Designing a minibinder for a plant TF-B3 domain-containing protein

The target is a TF-B3 domain-containing protein from Crotalaria pallida, possibly just one domain of it, and the binder has 64 residues.

Target sequence: MLGHNCSIDQIVQMANETVFNLPVVDTLEIVNIANKQEYQVPAAFIQNYHNQLGVYWTIHCLDGSVFKFYYLESRGRSNWGRIMFGWKDFQASLRIADGQTVTFKYLGMSRFRVDLPAPVMEEEEEKN

Starting design: EEIEMLYPDVEVNNGDYTAILTVSEPDADGFVTVTMTFSNEPDEPSSRMTPDEAADMKAAARAQ

Backbone model:
């Protein structure tokens, strides 16, 4: 029973754990480019979902990590927008390779999941 | 109306370009518009958001 220390943090954690049960509305593919911090979002995706897309996107990863992308758009000009910040931390944490295509499963209301596994760390991180 | 609009613009440098992130005066509903102006292209991405969201985005820009 979760009753006697049910905090806002605990409720948020439970919501994050259910994200992988939400129906996938659509997919978004973005190619990672080394040293690039901002990424244009395909216009077709924006055209379909602009009424749902806010300035913060939440990216839920398999290991339970959650990343925030900062998104800006310009309505009325070919329905385009850009992820301005947040990609660098996301790319570094998942060790996404230069040229790797990342598939984001859109869950509605600026929520996405990524089914990439956590990277395997083989370097001297565990020196004894 | 003299509110958080006195905060300076944030210069963003991404190796290939510089850009300036600016925040407008609040509109009648209390929302601001954040705009990114690039040194190397005419696109100006912009979004309407709350002042708290704009402050957070400026902090993210400074932390890059």
């Amino acid at each position: 029973m979760l009753g006697h220390n049910c905090s806002i943090d605990q409720i948020v954690q439970m919501a994050n754990e259910t994200v992988f049960n939400l129906p996938v509305v659509d997919t978004l593919e973005i190619v990672n480019i080394a040293n690039k911090q901002e990424y244009q979002v395909p216009a077709a995706f924006i055209q379909n979902y602009h009424n749902q897309l806010g300035v913060y996107w939440t990216i839920h990863c398999l290991d339970g990590s959650v990343f925030k992308f900062y998104y800006l758009e310009s309505r009325g000009r070919s329905n385009w927008g850009r992820i301005m910040f947040g990609w660098k931390d996301f790319q570094a944490s998942l060790r996404i390779a230069d040229g790797q295509t990342v598939t984001f499963k859109y869950l509605g209301m600026s929520r996405f999941r990524v089914d990439l596994p956590a990277p395997v760390m083989e370097e001297e991180e565990e020196k004894n | 109306e003299e509110i958080e609009m006195l905060y300076p613009d944030v210069e963003v440098n991404n190796g290939d370009y510089t850009a300036i992130l600016t925040v407008s005066e609040p509109d009648a509903d209390g929302f601001v518009t954040v705009t990114m102006t690039f040194s190397n292209e005419p696109d100006e991405p912009s979004s309407r958001m709350t002042p708290d969201e704009a402050a957070d985005m400026k902090a993210a820009a400074r932390a890059q």

The starting design rests its strands and helix against a largely strand-built face of the target. Binder V12, L21, V34, M36, F38, M57, A60 and A61 cover a hydrophobic patch formed by target Y70, L72, M84 and F85. Binder S46 pairs its backbone with target E73. Binder E41 and D43 form salt bridges with target R82, and binder D56 forms one with target K68.

All structures here are models, and every verdict on binding is a prediction drawn from them, not a measurement. Each candidate is built on the current lead, initially the starting design, and compared with it. Changes always refer to binder residues.

1. N14Q is predicted to be deleterious. In a binder loop, asparagine lies against target Q37, whereas the longer glutamine only grazes target Q37 and E38. Binder S47 also loses its hydrogen bond to the target backbone. Keeping the amide evidently does not guarantee the same fit.

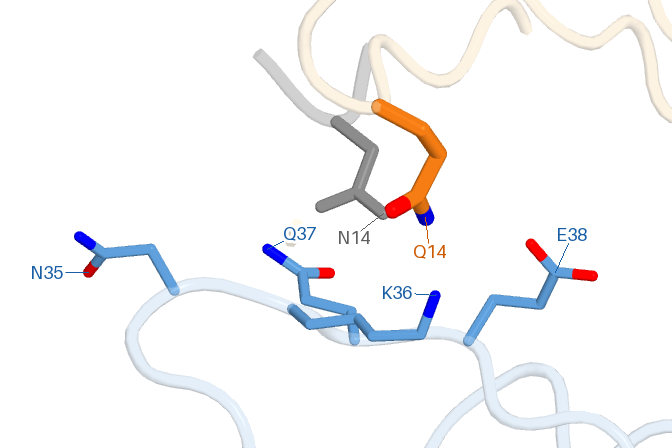
N14Q beside target N35, K36, Q37 and E38, with the old side chain in gray, the new one in orange and target residues in blue. Dashes in these pictures mark polar contacts in a single prediction; some don't hold up in repeat predictions, and the text doesn't count them.

2. The calculation disfavors S47A. Serine, on the binder's fourth strand, touches target L72 and hydrogen-bonds to the backbone of target E73. Alanine has no hydroxyl and contacts target V55 instead, while the salt bridge from binder D43 to target R82 disappears. The hydroxyl probably helps hold this strand in position.

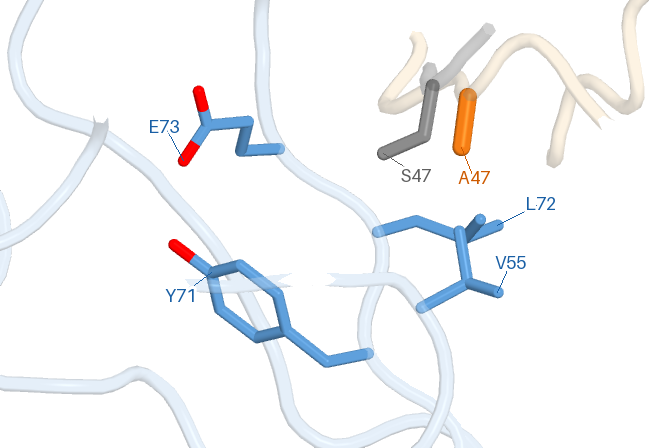
S47A with target V55, Y71, L72 and E73.

3. F38Y is predicted to be beneficial and becomes the current lead. Phenylalanine, on the third strand, leans on target M84. Tyrosine instead lies against target E38 and hydrogen-bonds to both it and target R82. A hydroxyl plausibly suits this charged border of the patch, even though binder L21 and V34 lose hydrophobic contacts.

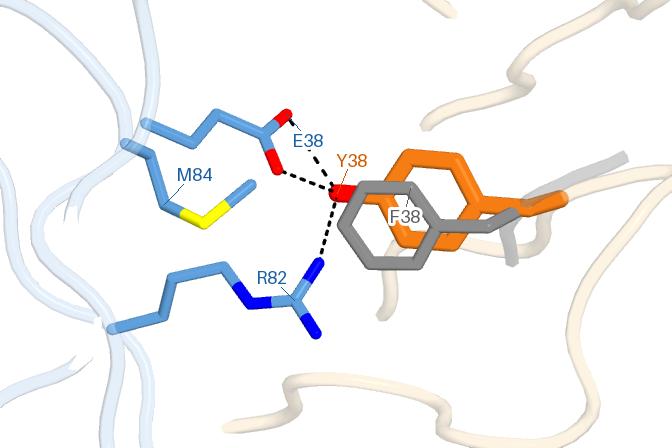
F38Y with target E38, R82 and M84.

4. V12I is favored by the calculation and is carried forward alongside Y38. In the current lead, this first-strand valine no longer makes lasting contact with the target. Isoleucine reaches target F85, suggesting that one extra carbon closes a gap beside the ring while keeping the branched shape that suits a strand.

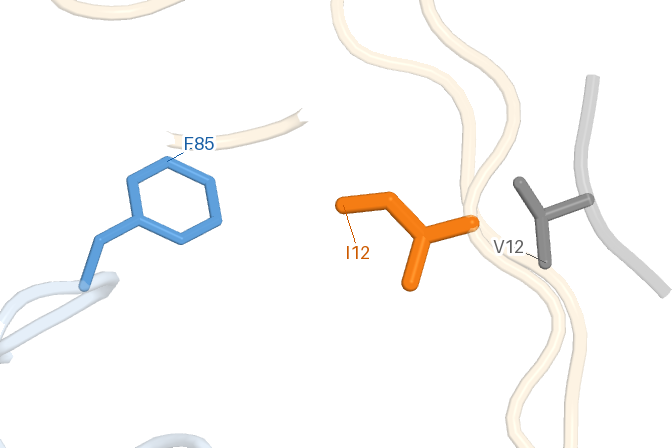
V12I with target F85.

5. R48G+A60S is predicted to be strongly deleterious. Arginine on the fourth strand only brushes target V55, while the helix alanine sits against target Y70 and F85. The candidate cannot be placed reliably, so its contacts are unknown. Glycine may loosen the strand, or serine may be too polar for its aromatic neighbors.

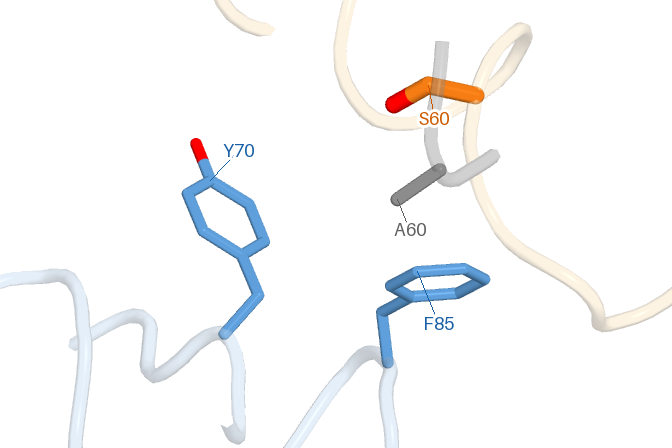
The A60S site with target Y70 and F85.

6. I12M+D56A is heavily disfavored. Methionine keeps target F85 and adds target Y70. On the helix, however, alanine gives up the aspartate's salt bridge to target K68 and its hydrogen bonds to target Y56 and Y70, and the binder shifts. Losing that polar anchor is a plausible cause, though neither change is tested alone.

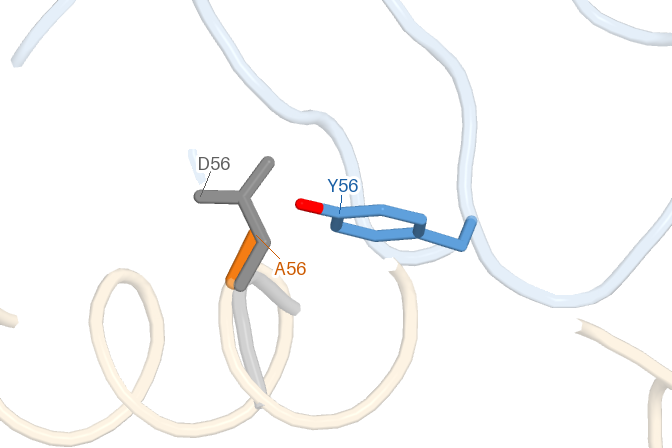
D56A with target Y56, the old binder superimposed on the new pose.

7. For E41W+M57I, the prediction is strongly deleterious. The loop glutamate's salt bridge to target R82 goes, and tryptophan finds no stable partner. On the helix, methionine spans target Y70, L72 and F85, while isoleucine meets only target V55 and Y70. Either the lost charge or the shorter reach could be responsible.

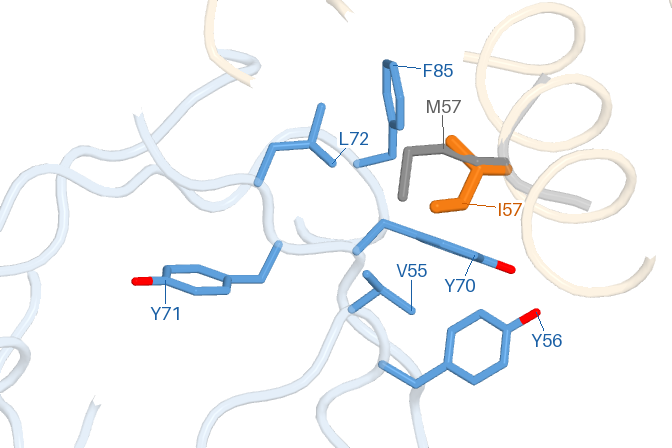
M57I with target V55, Y56, Y70, Y71, L72 and F85.

8. D43N is disfavored by the calculation. The loop aspartate hydrogen-bonds to target N79 and forms a salt bridge with target R82. Asparagine, similar in shape but uncharged, instead hydrogen-bonds to target R77 and touches target W80. These new contacts apparently fall short of replacing the old.

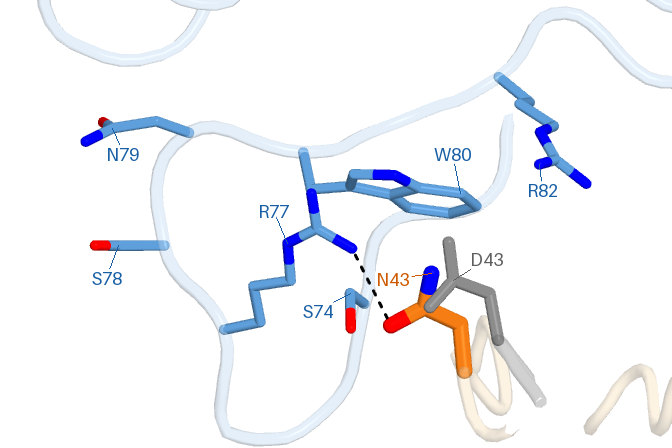
D43N with target S74, R77, S78, N79, W80 and R82.

9. A61L is predicted to be highly deleterious. Alanine near the end of the helix rests on target F85, and with leucine the model finds no dependable binding arrangement. The helix may lie too close to the ring to admit a larger side chain.

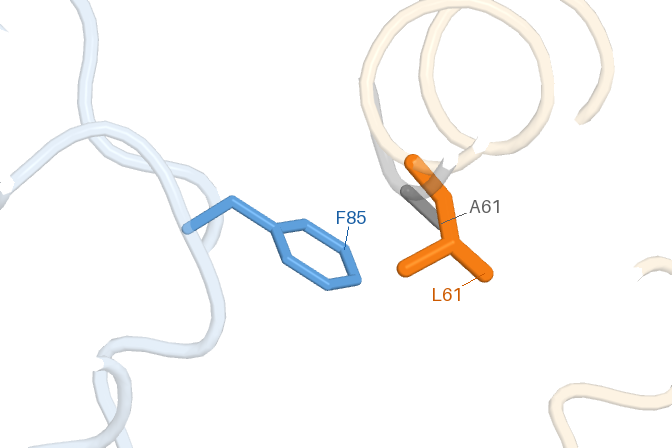
The A61L site with target F85.

10. M57W comes out as neutral in the calculation and is not kept. Tryptophan retains methionine's partners, target Y70, L72 and F85, and adds target V55, Y56, Y71 and M84. Meanwhile, binder S47 loses its packing on target L72, and binder E53 on target V55. There seems to be room for a large ring, but wider contact need not bring a net gain.

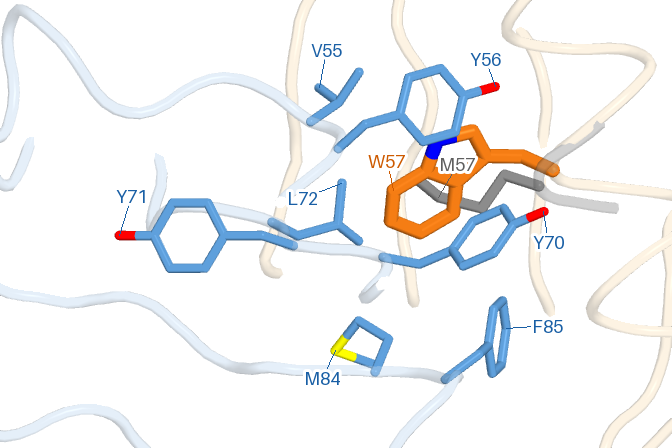
M57W with target V55, Y56, Y70, Y71, L72, M84 and F85.

11. The calculation strongly disfavors A61W. Tryptophan touches target F85 as alanine does, but binder I12 loses that ring, and binder D43 loses its salt bridge to target R82. As with leucine, extra bulk here seems to interfere with the seating of the binder.

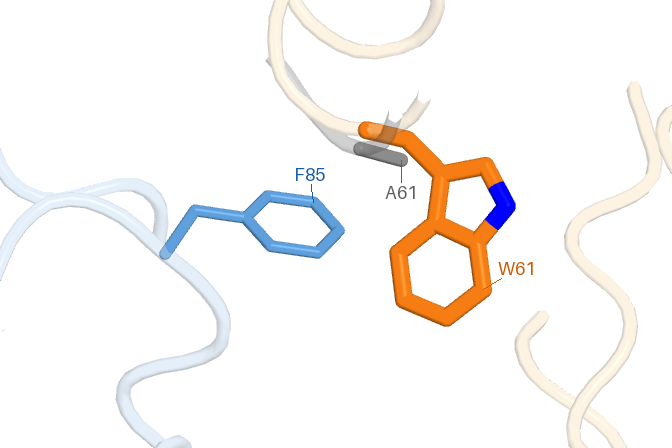
A61W with target F85.

12. M49W is predicted to be severely deleterious. Methionine on the fourth strand lies against target V55, and the tryptophan candidate has no trustworthy pose. A rigid double ring may not fit where a flexible chain does, although there are no contacts to confirm this.

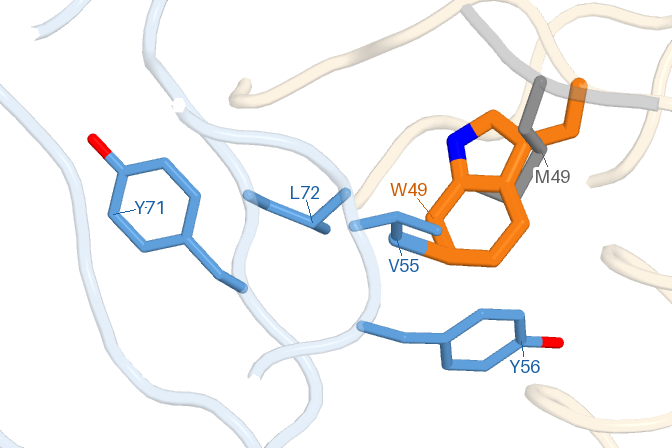
The M49W site with target V55, Y56, Y71 and L72.

13. D43M is predicted to be neutral, so the current lead stands. Methionine trades the aspartate's polar links to target N79 and R82 for packing against target R77 and W80, and binder L21 regains target F85. The salt bridge thus appears replaceable, perhaps because a long nonpolar chain compensates better than asparagine does.

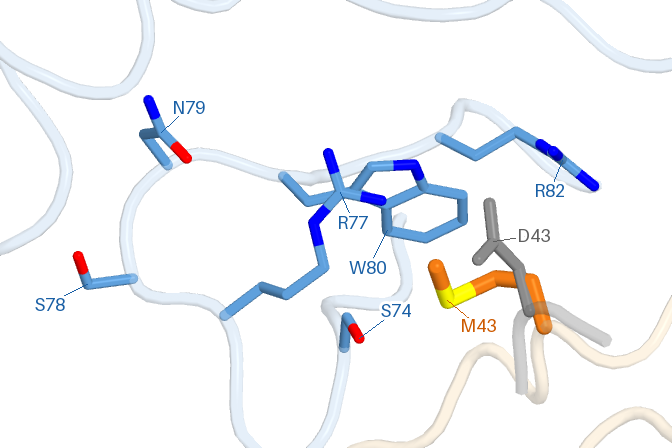
D43M with target S74, R77, S78, N79, W80 and R82.

14. Y38P+Q64N is strongly disfavored. At the binder's C-terminus, asparagine keeps glutamine's hydrogen bond to target Q37 and its contact with target F85. Proline loses tyrosine's hold on target E38 and R82, and it lacks the backbone NH used in strand pairing. That makes it the likelier cause, though the pair is not separated.

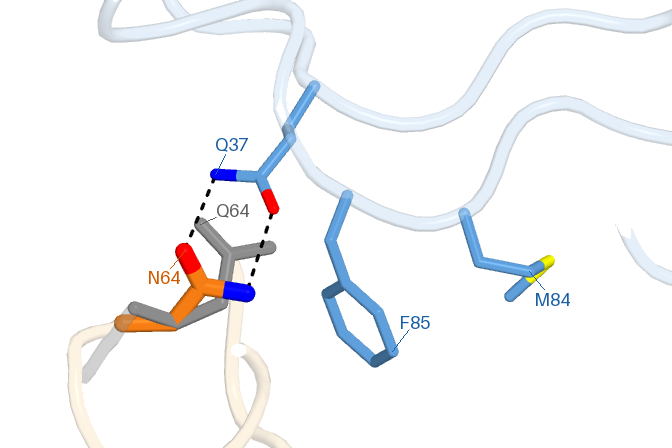
Q64N with target Q37, M84 and F85.

15. E44Y+M57L is predicted to be deleterious by a wide margin. The loop glutamate hardly meets target E73, whereas tyrosine makes a backbone hydrogen bond with target R75. Leucine keeps all of methionine's partners. Binder D43 loses its salt bridge to target R82, but the contacts do not readily explain so large a drop.

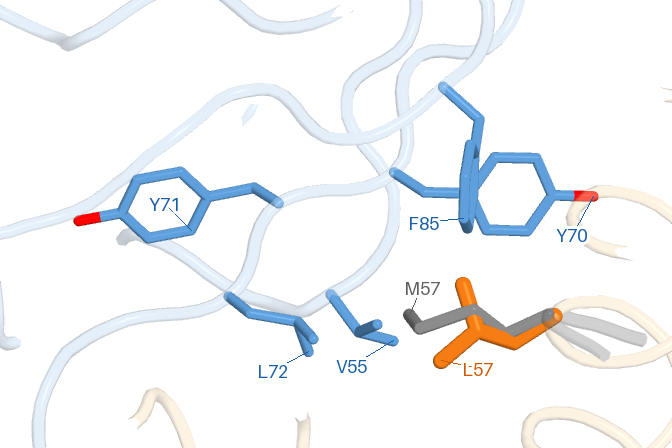
M57L with target V55, Y70, Y71, L72 and F85.

16. D43A is heavily disfavored by the calculation. With the aspartate's links to target N79 and R82 gone, the binder adopts a different pose, in which alanine touches target Y70. Alanine offers neither aspartate's charge nor methionine's reach, which may leave the loop without an anchor.

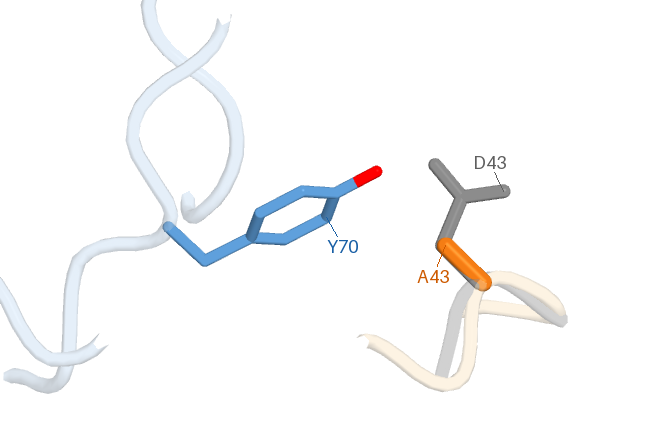
D43A with target Y70, the old binder superimposed on the new pose.

17. The prediction for E53G+A61I is severely deleterious. In the current lead, these helix positions rest on target V55 and Y56, and on target F85, respectively. The candidate yields no convincing placement. Glycine tends to weaken helices, and isoleucine again adds bulk at position 61, so both may contribute.

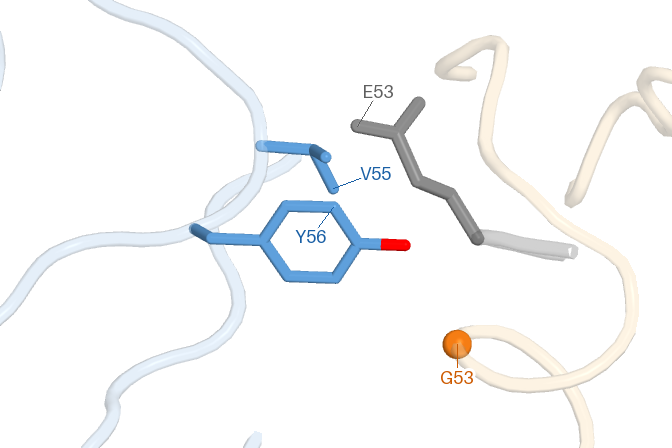
The E53G site with target V55 and Y56.

18. Y38F+M57F is predicted to be beneficial and becomes the current lead. Restoring phenylalanine at position 38 sacrifices the hydrogen bonds to target E38 and R82, but the ring packs against target R82 and M84. Binder F57 keeps target Y70 and L72, releases F85 and adds V55 and Y56. Binder N14 and Y17 also gain contacts with target Q37 and E38. A single ring may fit well between the target's tyrosines, but the gain belongs to the pair of changes.

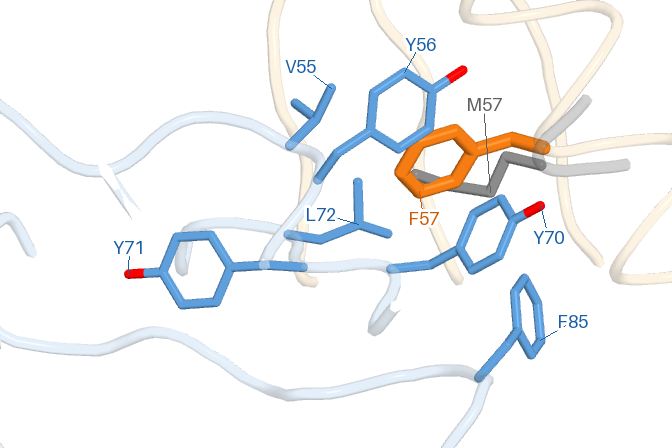
M57F with target V55, Y56, Y70, Y71, L72 and F85.

Candidate 18 is the best design overall. With position 38 back to phenylalanine, it differs from the start only by V12I+M57F. Its interface is modeled with confidence, and it is predicted to bind far better than the starting design.

Final design: EEIEMLYPDVEINNGDYTAILTVSEPDADGFVTVTMTFSNEPDEPSSRMTPDEAADFKAAARAQ

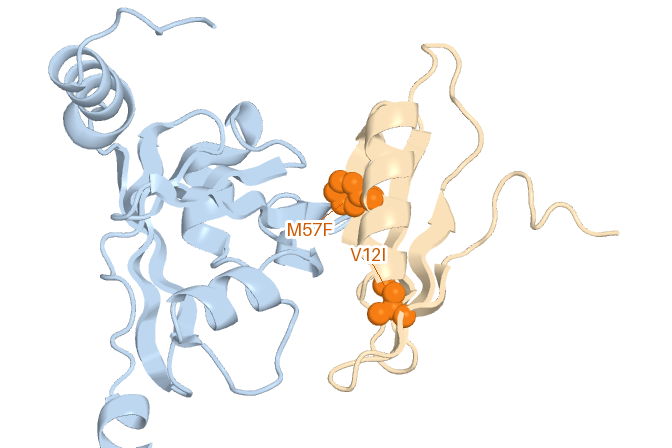
The final complex, with the target in pale blue, the binder in pale orange and side chains that differ from the start as orange spheres.

For this target, the predictions favor well-fitted hydrophobic cover over target V55, Y56, Y70, L72, M84 and F85. On the binder, that means isoleucine at 12, a flexible methionine at 49 and a small alanine at 61, with alanine probably best kept at 60. Position 38 suits an aromatic ring: tyrosine is preferred alongside M57, while the best design pairs F38 with F57.

Around this patch, the predictions favor keeping binder N14 near target Q37 and binder S47 hydrogen-bonded to the backbone of target E73. Binder D43 faces target R82, though methionine does about as well. The acidic binder residues E41 and D56, opposite target R82 and K68, also look worth keeping, although they are changed only in pairs.

The calculation argues against bulk at binder position 61, tryptophan at 49, and alanine or asparagine at 43. With less certainty, since the evidence comes from paired changes, it also discourages glycine or proline within the binder's strands and helix.